# Shaping a minibinder against titin

A methionine on a loop of human titin, the giant elastic protein of muscle, marks the site for this 85-residue helical minibinder. All structures and outcomes here are computed predictions, untested by experiment.

Target sequence: GSSERPSPPVNLTSSDQTQSSVQLKWEPPLKDGGSPILGYIIERCEEGKDNWIHCNMKLVPELTYKVTGLEKGNKYLYRVSAENKAGVSDPSEILGPLTADDAFVE

Starting binder: SREAHAAFAREAYEFTLRQPPNLRSKKDYATTFLVIYEQALKEFGLKELSEKDYAAFADEWYQLMQAGDEAGVLALLLRVIEAIQ

Modelled complex:
Amino acid sequence: GSSERPSPPVNLTSSDQTQSSVQLKWEPPLKDGGSPILGYIIERCEEGKDNWIHCNMKLVPELTYKVTGLEKGNKYLYRVSAENKAGVSDPSEILGPLTADDAFVE
Amino acid sequence: SREAHAAFAREAYEFTLRQPPNLRSKKDYATTFLVIYEQALKEFGLKELSEKDYAAFADEWYQLMQAGDEAGVLALLLRVIEAIQ
């Protein structure tokens, strides 16, 4: 039979937030659409804009990605899509807003 | 290799073009160039550009993209790769 686009990746979360970066982690789609997942596309959007920018030039085959180049103090939304030979999934649920800021220790 | 550098440059150019509804401002182009630059560092880089050199490349890239100068963009990206090796 023919293949379909994957379902969206799930359980998108973050760790290691800094002023300029954040580590993202997710899980594979529940349905691969009948073809192997080739990789993932990570997008970010500044809070208050509706302009989603791709964070990776090449598909990310892993289930984690470090987003860099964030502007200190800005708030960002993130989403991840999966791609197989049939196409790109709808994006995951949106993670954020997350502030580009270091954790402060007392 | 030269073939890998040329392929990277073309892929980066096409990557930029396929984001049209998301590339609305000079800031959005700058974000996209940073993505390209970090990928080039990952694949080919031995050293980072200085802030001055990076800014000059980023500005030239933006101008060439605005002009629709495909050949200029590809040549510039090859120069970036050379500069980080």
């Amino acid at each position: 039979g023919s293949s379909e686009r994957p379902s969206p990746p799930v359980n998108l979360t973050s760790s290691d937030q800094t002023q300029s970066s954040v580590q993202l982690k997710w899980e594979p789609p529940l349905k691969d659409g009948g073809s192997p997942i080739l990789g993932y596309i990570i997008e970010r959007c500044e809070e208050g804009k509706d302009n989603w920018i791709h964070c990776n030039m090449k598909l990310v085959p892993e289930l984690t990605y470090k987003v860099t180049g964030l502007e200190k103090g800005n708030k960002y939304l993130y989403r991840v899509s999966a791609e197989n030979k049939a196409g790109v999934s709808d994006p995951s649920e949106i993670l954020g807003p997350l502030t580009a800021d270091d954790a402060f220790v007392e | 290799s030269r073939e890998a550098h040329a392929a990277f440059a073309r892929e980066a150019y096409e990557f930029t073009l396929r984001q049209p509804p998301n590339l609305r401002s000079k800031k959005d182009y700058a974000t996209t160039f940073l993505v390209i630059y970090e990928q080039a560092l990952k694949e080919f880089g031995l050293k980072e550009l200085s802030e001055k050199d990076y800014a000059a490349f980023a500005d030239e890239w933006y101008q060439l993209m605005q002009a629709g100068d495909e050949a200029g963009v590809l040549a510039l990206l090859l120069r970036v790769i050379e500069a980080i090796q």

That methionine is titin's M57, initially surrounded by F8, E11, A12 and F15 of binder helix 1 and V35 and Q39 of helix 2. Each variant is built on the best design so far and compared with it.

## The faces of helices 1 and 2

Does R24->K/T31->A/Y54->F undermine what the starting design does well?

Result: Yes, binding is predicted to weaken. The binder's loop residue R24 forms a salt bridge with titin's D50 and rests against N51; lysine does neither. In helix 2, T31 grazes titin's R44 and I53, while alanine grazes only R44. Position 54, in helix 3, has no lasting contact either way. The thinner interface may explain the decline.

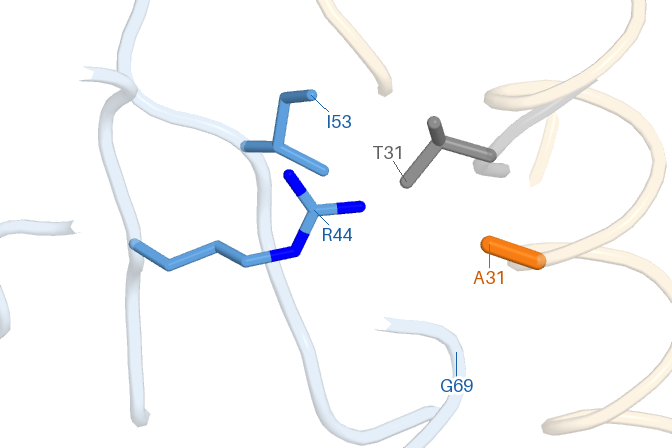
T31->A beside titin's R44, I53 and G69, with the old side chain gray, the new one orange and target residues blue. Here and below, any dashes link polar atoms that lie close in one sampled model; some don't hold up in repeat predictions, and the text doesn't count them.

Would you expect F15->H/I36->V to destabilise the complex?

Result: Yes, the complex is likely destabilised. Binder F15 lies across titin's H54, N56 and M57, and the smaller, more polar histidine gives up N56. Position 36 only brushes M57, before and after. Binder N22 also loses its hydrogen bonds and R24 its salt bridge, apparently outweighing new packing by L23 and T31.

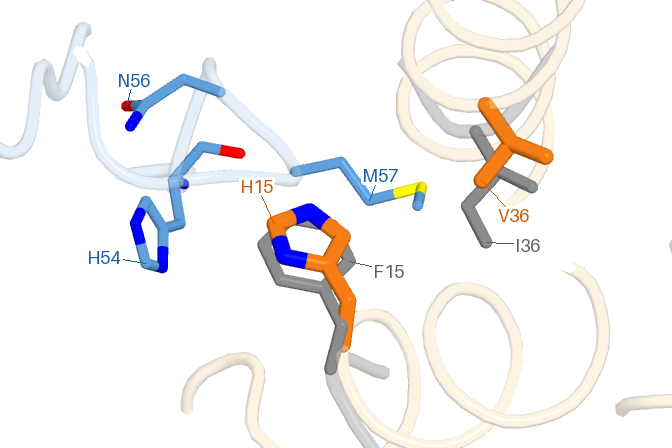
F15->H/I36->V beside titin's H54, N56 and M57.

Is T31->V/V35->A worth making?

Result: Probably, yes. A gain in binding is predicted, and both edits carry forward. Valine replaces threonine's hydroxyl with a methyl group, and position 31 now packs against titin's R44 and I53. Position 35 goes from pressing on titin's C55, N56 and M57 to skimming them, while binder I36 settles against M57. Helix 2 may seat better this way, although R24 loses its salt bridge.

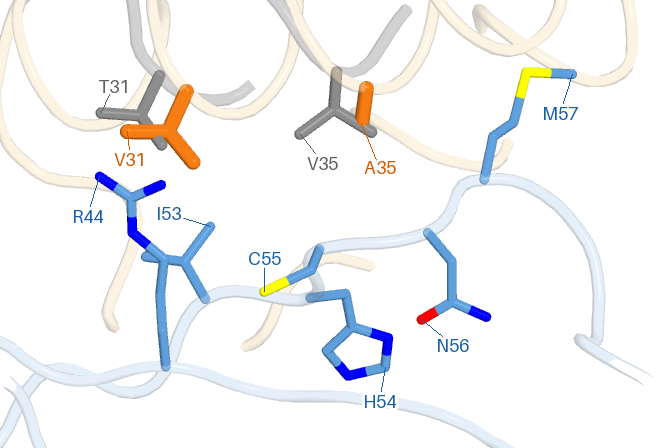
T31->V/V35->A beside titin's R44 and I53 through M57.

If F8->L/A35->G were adopted, would it be worth keeping?

Result: No, predicted binding falls sharply, with no reliable placement on titin. Leucine removes the aromatic ring that lies against titin's M57, and glycine strips away a methyl group facing the same loop while making helix 2 more flexible. Either could be responsible.

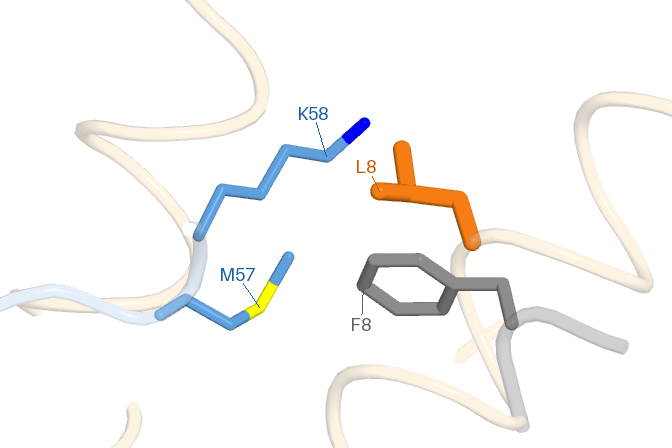
F8->L beside titin's M57 and K58.

## The first binder loop and helix 2

Does N22->Q/L23->F/Q39->R undermine the best design so far?

Result: Yes, it is predicted to bind less well. At the end of helix 1, binder N22 hydrogen-bonds through its backbone to titin's N51; glutamine bonds to the D50 backbone instead. Loop residue F23 merely brushes titin's I53, as leucine does, and V31 loses its packing there. R39 keeps glutamine's packing on titin's M57 and K58 but brings a positive charge near that lysine, a plausible cost.

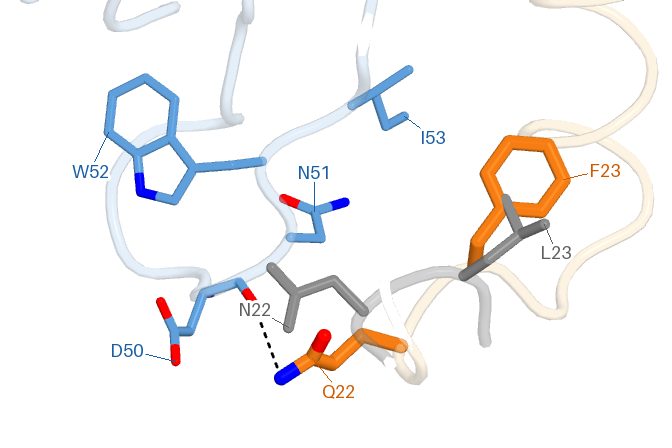
N22->Q/L23->F beside titin's D50, N51, W52 and I53.

Is A35->R/E38->D likely to destabilise the complex?

Result: Yes, severely, in the prediction: no dependable binding arrangement emerges. Arginine probably crowds the titin loop that alanine just skims. Aspartate also shortens binder E38, which hydrogen-bonds to T68 on a titin strand.

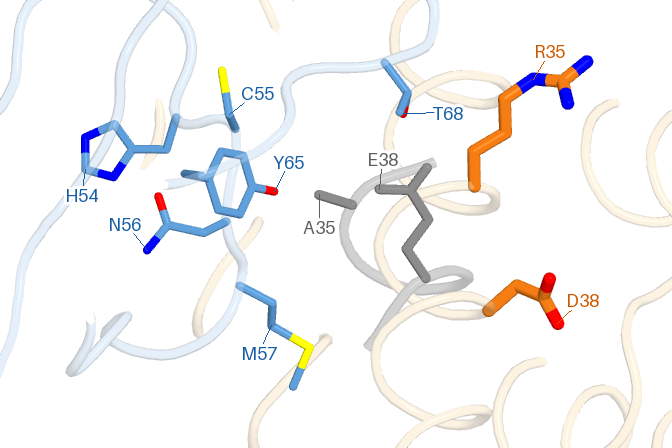
A35->R/E38->D laid onto the earlier design's pose, beside titin's H54 through M57, Y65 and T68.

Are the edits E14->D/Q19->M/R24->K worth it?

Result: Probably, yes. Binding is predicted to improve, and all three carry forward. In helix 1, Q19 packs against titin's H54 and hydrogen-bonds to its backbone, whereas methionine only grazes I53. Positions 14 and 24 have no lasting contact before or after, so this time K24 has no salt bridge to forfeit. The contacts do not explain the gain.

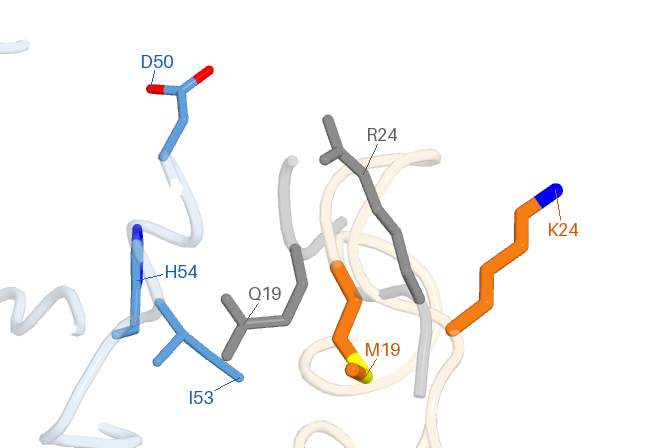
Q19->M/R24->K beside titin's D50, I53 and H54.

Would A35->I/I36->L/E38->D be worth keeping for binding?

Result: No, predicted binding declines steeply. Binder A35 by now packs against titin's N56, and the bulkier isoleucine meets C55 instead. L36 retains the contact with titin's M57, and D38 the hydrogen bond to T68, but binder N22 loses a bond it has formed to titin's D50 backbone. Extra bulk at 35 is a suspect, though no variant isolates it.

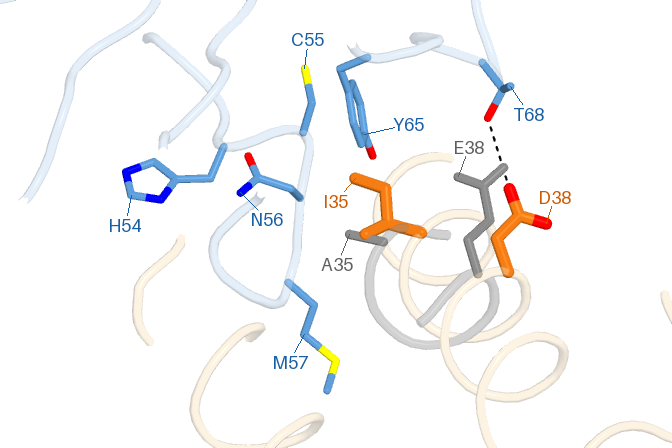
A35->I/E38->D beside titin's H54 through M57, Y65 and T68.

## From helix 2 into helix 3

Does K42->A undermine the best design so far?

Result: Yes, weaker binding is predicted. Neither lysine nor alanine at this helix 2 position holds a contact with titin, so the interface offers no direct explanation.

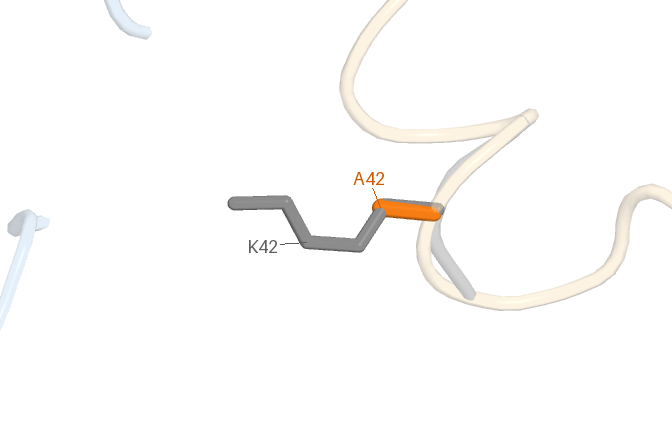
K42->A, with no target residue close enough to be drawn.

Would you expect E51->K to destabilise the complex?

Result: No, stability likely stays about the same, and the edit is not kept. This binder position in helix 3 has no lasting contact with either charge, which may be why the reversal is tolerated.

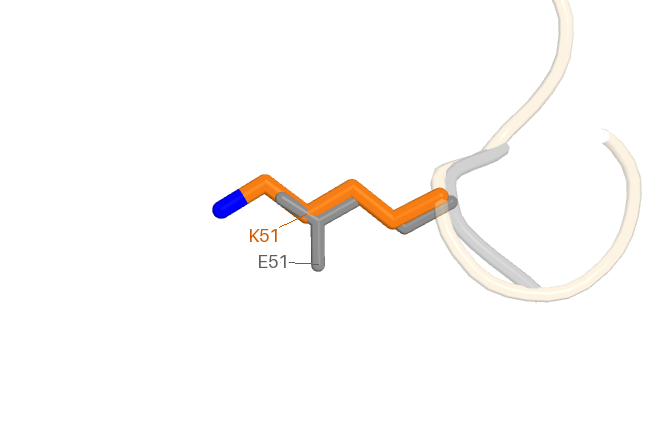
E51->K, with no target residue close enough to be drawn.

## Helix 1 and its neighbours

Is A12->V/M19->W/A35->N worth trying?

Result: Probably not; a large drop in binding is predicted, and the binder finds no convincing position. All three side chains grow: A12 against titin's M57, M19 near I53, and A35 against N56. Crowding is plausible, but cannot be pinned on one edit.

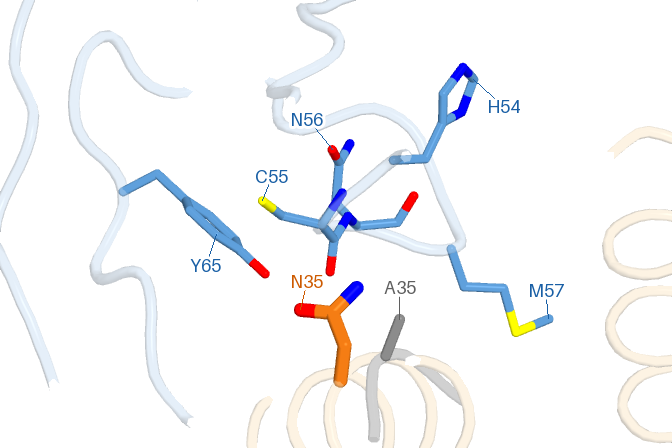
A35->N laid onto the earlier design's pose, beside titin's H54 through M57 and Y65.

If F15->Y/L34->E were adopted, would it help binding?

Result: No, predicted binding is far weaker. Tyrosine keeps phenylalanine's packing and adds a hydrogen bond to titin's H54 backbone. In helix 2, L34 only skims titin's T68 and G69, while glutamate hydrogen-bonds to T68. However, binder E38 loses its own bond to T68, N22 its bond to D50, and A35 its packing on N56. The new polar contacts seem to displace existing ones.

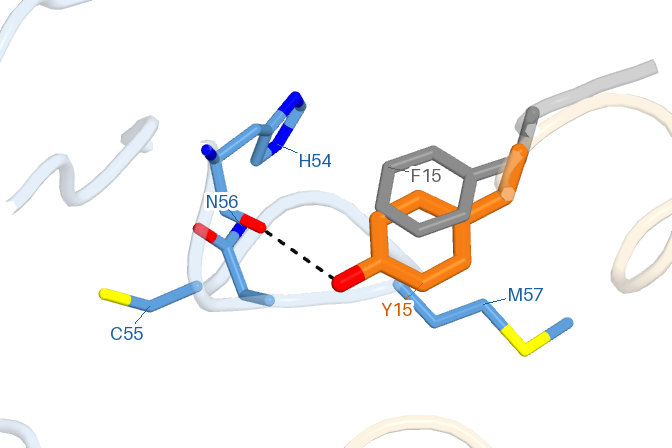
F15->Y beside titin's H54, C55, N56 and M57.

Does N22->S undermine what the best design so far does well?

Result: Yes, by a large predicted margin. Binder N22 hydrogen-bonds to titin's D50 backbone, whereas serine holds no contact. As the only edit, it points to asparagine's importance here, probably for its reach and hydrogen-bonding amide.

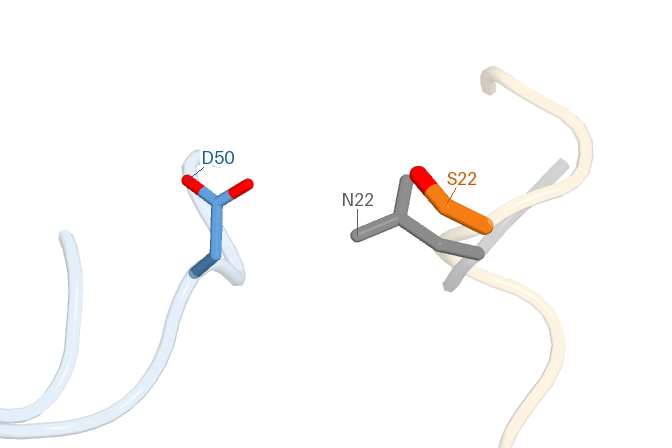
N22->S beside titin's D50.

Would you expect P20->I to destabilise the complex?

Result: No, the complex is likely stabilised, and the edit carries forward. Binder P20 grazes titin's W52, and isoleucine has no lasting contact. Around it, M19 gains packing on titin's H54, K24 meets N51, and N22 trades its D50 bond for a backbone bond to N51, while F15 leaves N56 and L23 leaves N51. Removing the rigid proline may let the end of helix 1 resettle.

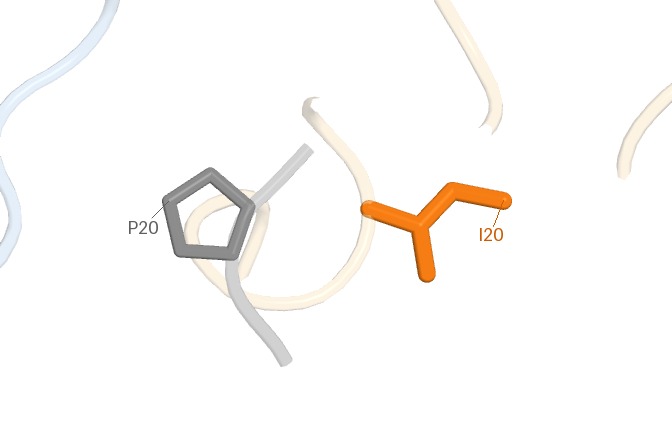
P20->I, with the old binder laid onto the new pose and no target residue close enough to be drawn.

Is A12->G worth it?

Result: Not for binding; little change is expected, and alanine stays. Without the methyl group, position 12 only brushes titin's M57. Binder E11 also loses its packing there, while F15 regains titin's N56, perhaps compensating.

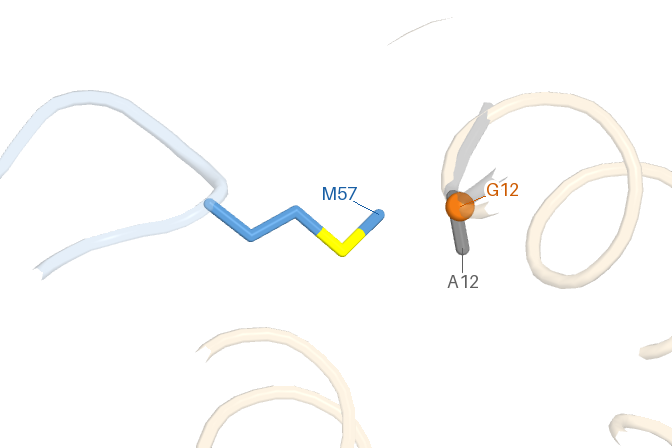
A12->G beside titin's M57.

Would A12->L/E43->Y be worth keeping?

Result: No, predicted binding drops greatly, and no trustworthy pose remains. Leucine adds bulk where alanine already touches titin's M57, and tyrosine removes the helix 2 charge that pairs with titin's K58. Both could contribute.

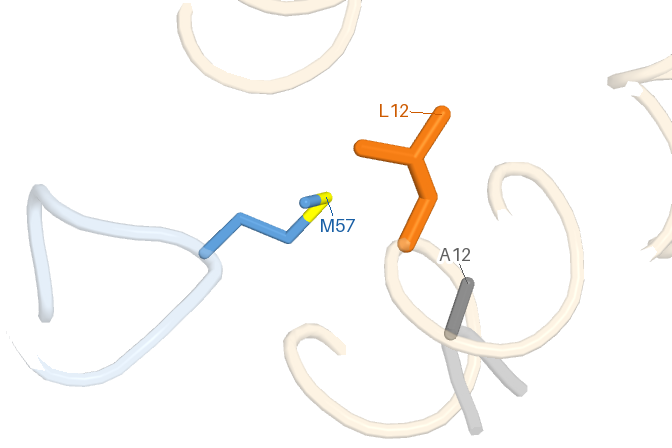
A12->L beside titin's M57.

## What this titin surface wants

The best design overall carries E14->D/Q19->M/P20->I/R24->K/T31->V/V35->A. It is predicted to bind far better than the start, with a confidently modelled interface.

Final binder: SREAHAAFAREAYDFTLRMIPNLKSKKDYAVTFLAIYEQALKEFGLKELSEKDYAAFADEWYQLMQAGDEAGVLALLLRVIEAIQ

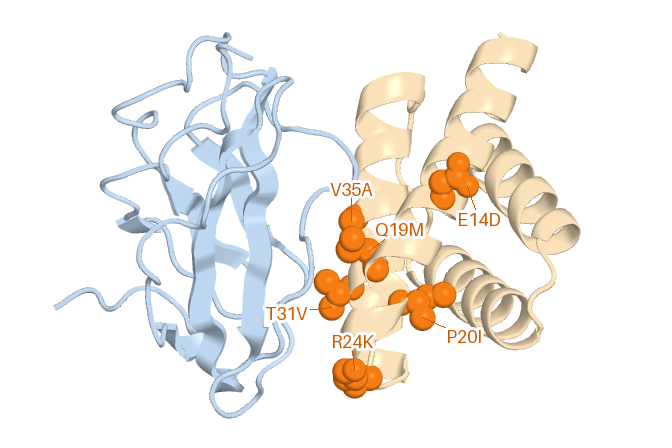
The whole final complex, with titin pale blue, the binder pale orange and side chains that differ from the start as orange spheres.

The predictions favor a largely nonpolar cradle for titin's M57, built around binder F8, A12, F15 and I36, with Q39 alongside. They favor alanine or glycine at 12 and alanine at 35. Every variant that enlarges either alanine fares far worse, as does the one with glycine at 35, though always with other edits. Binder V31 supplies nonpolar packing against titin's R44 and I53, and isoleucine is preferred to proline at 20.

Polar contacts frame this centre. Binder N22, the best supported, hydrogen-bonds at titin's D50 or N51, and E38 at T68. Binder E11 and E43 pair with titin's K58, while the untested K27 pairs with E46 and E71 and the untested D28 bonds to N51.

The predictions argue against serine at 22 and alanine at 42. More tentatively, they discourage crowding titin's M57 loop, placing positive charge beside its K58, and adding polar groups that displace existing hydrogen bonds.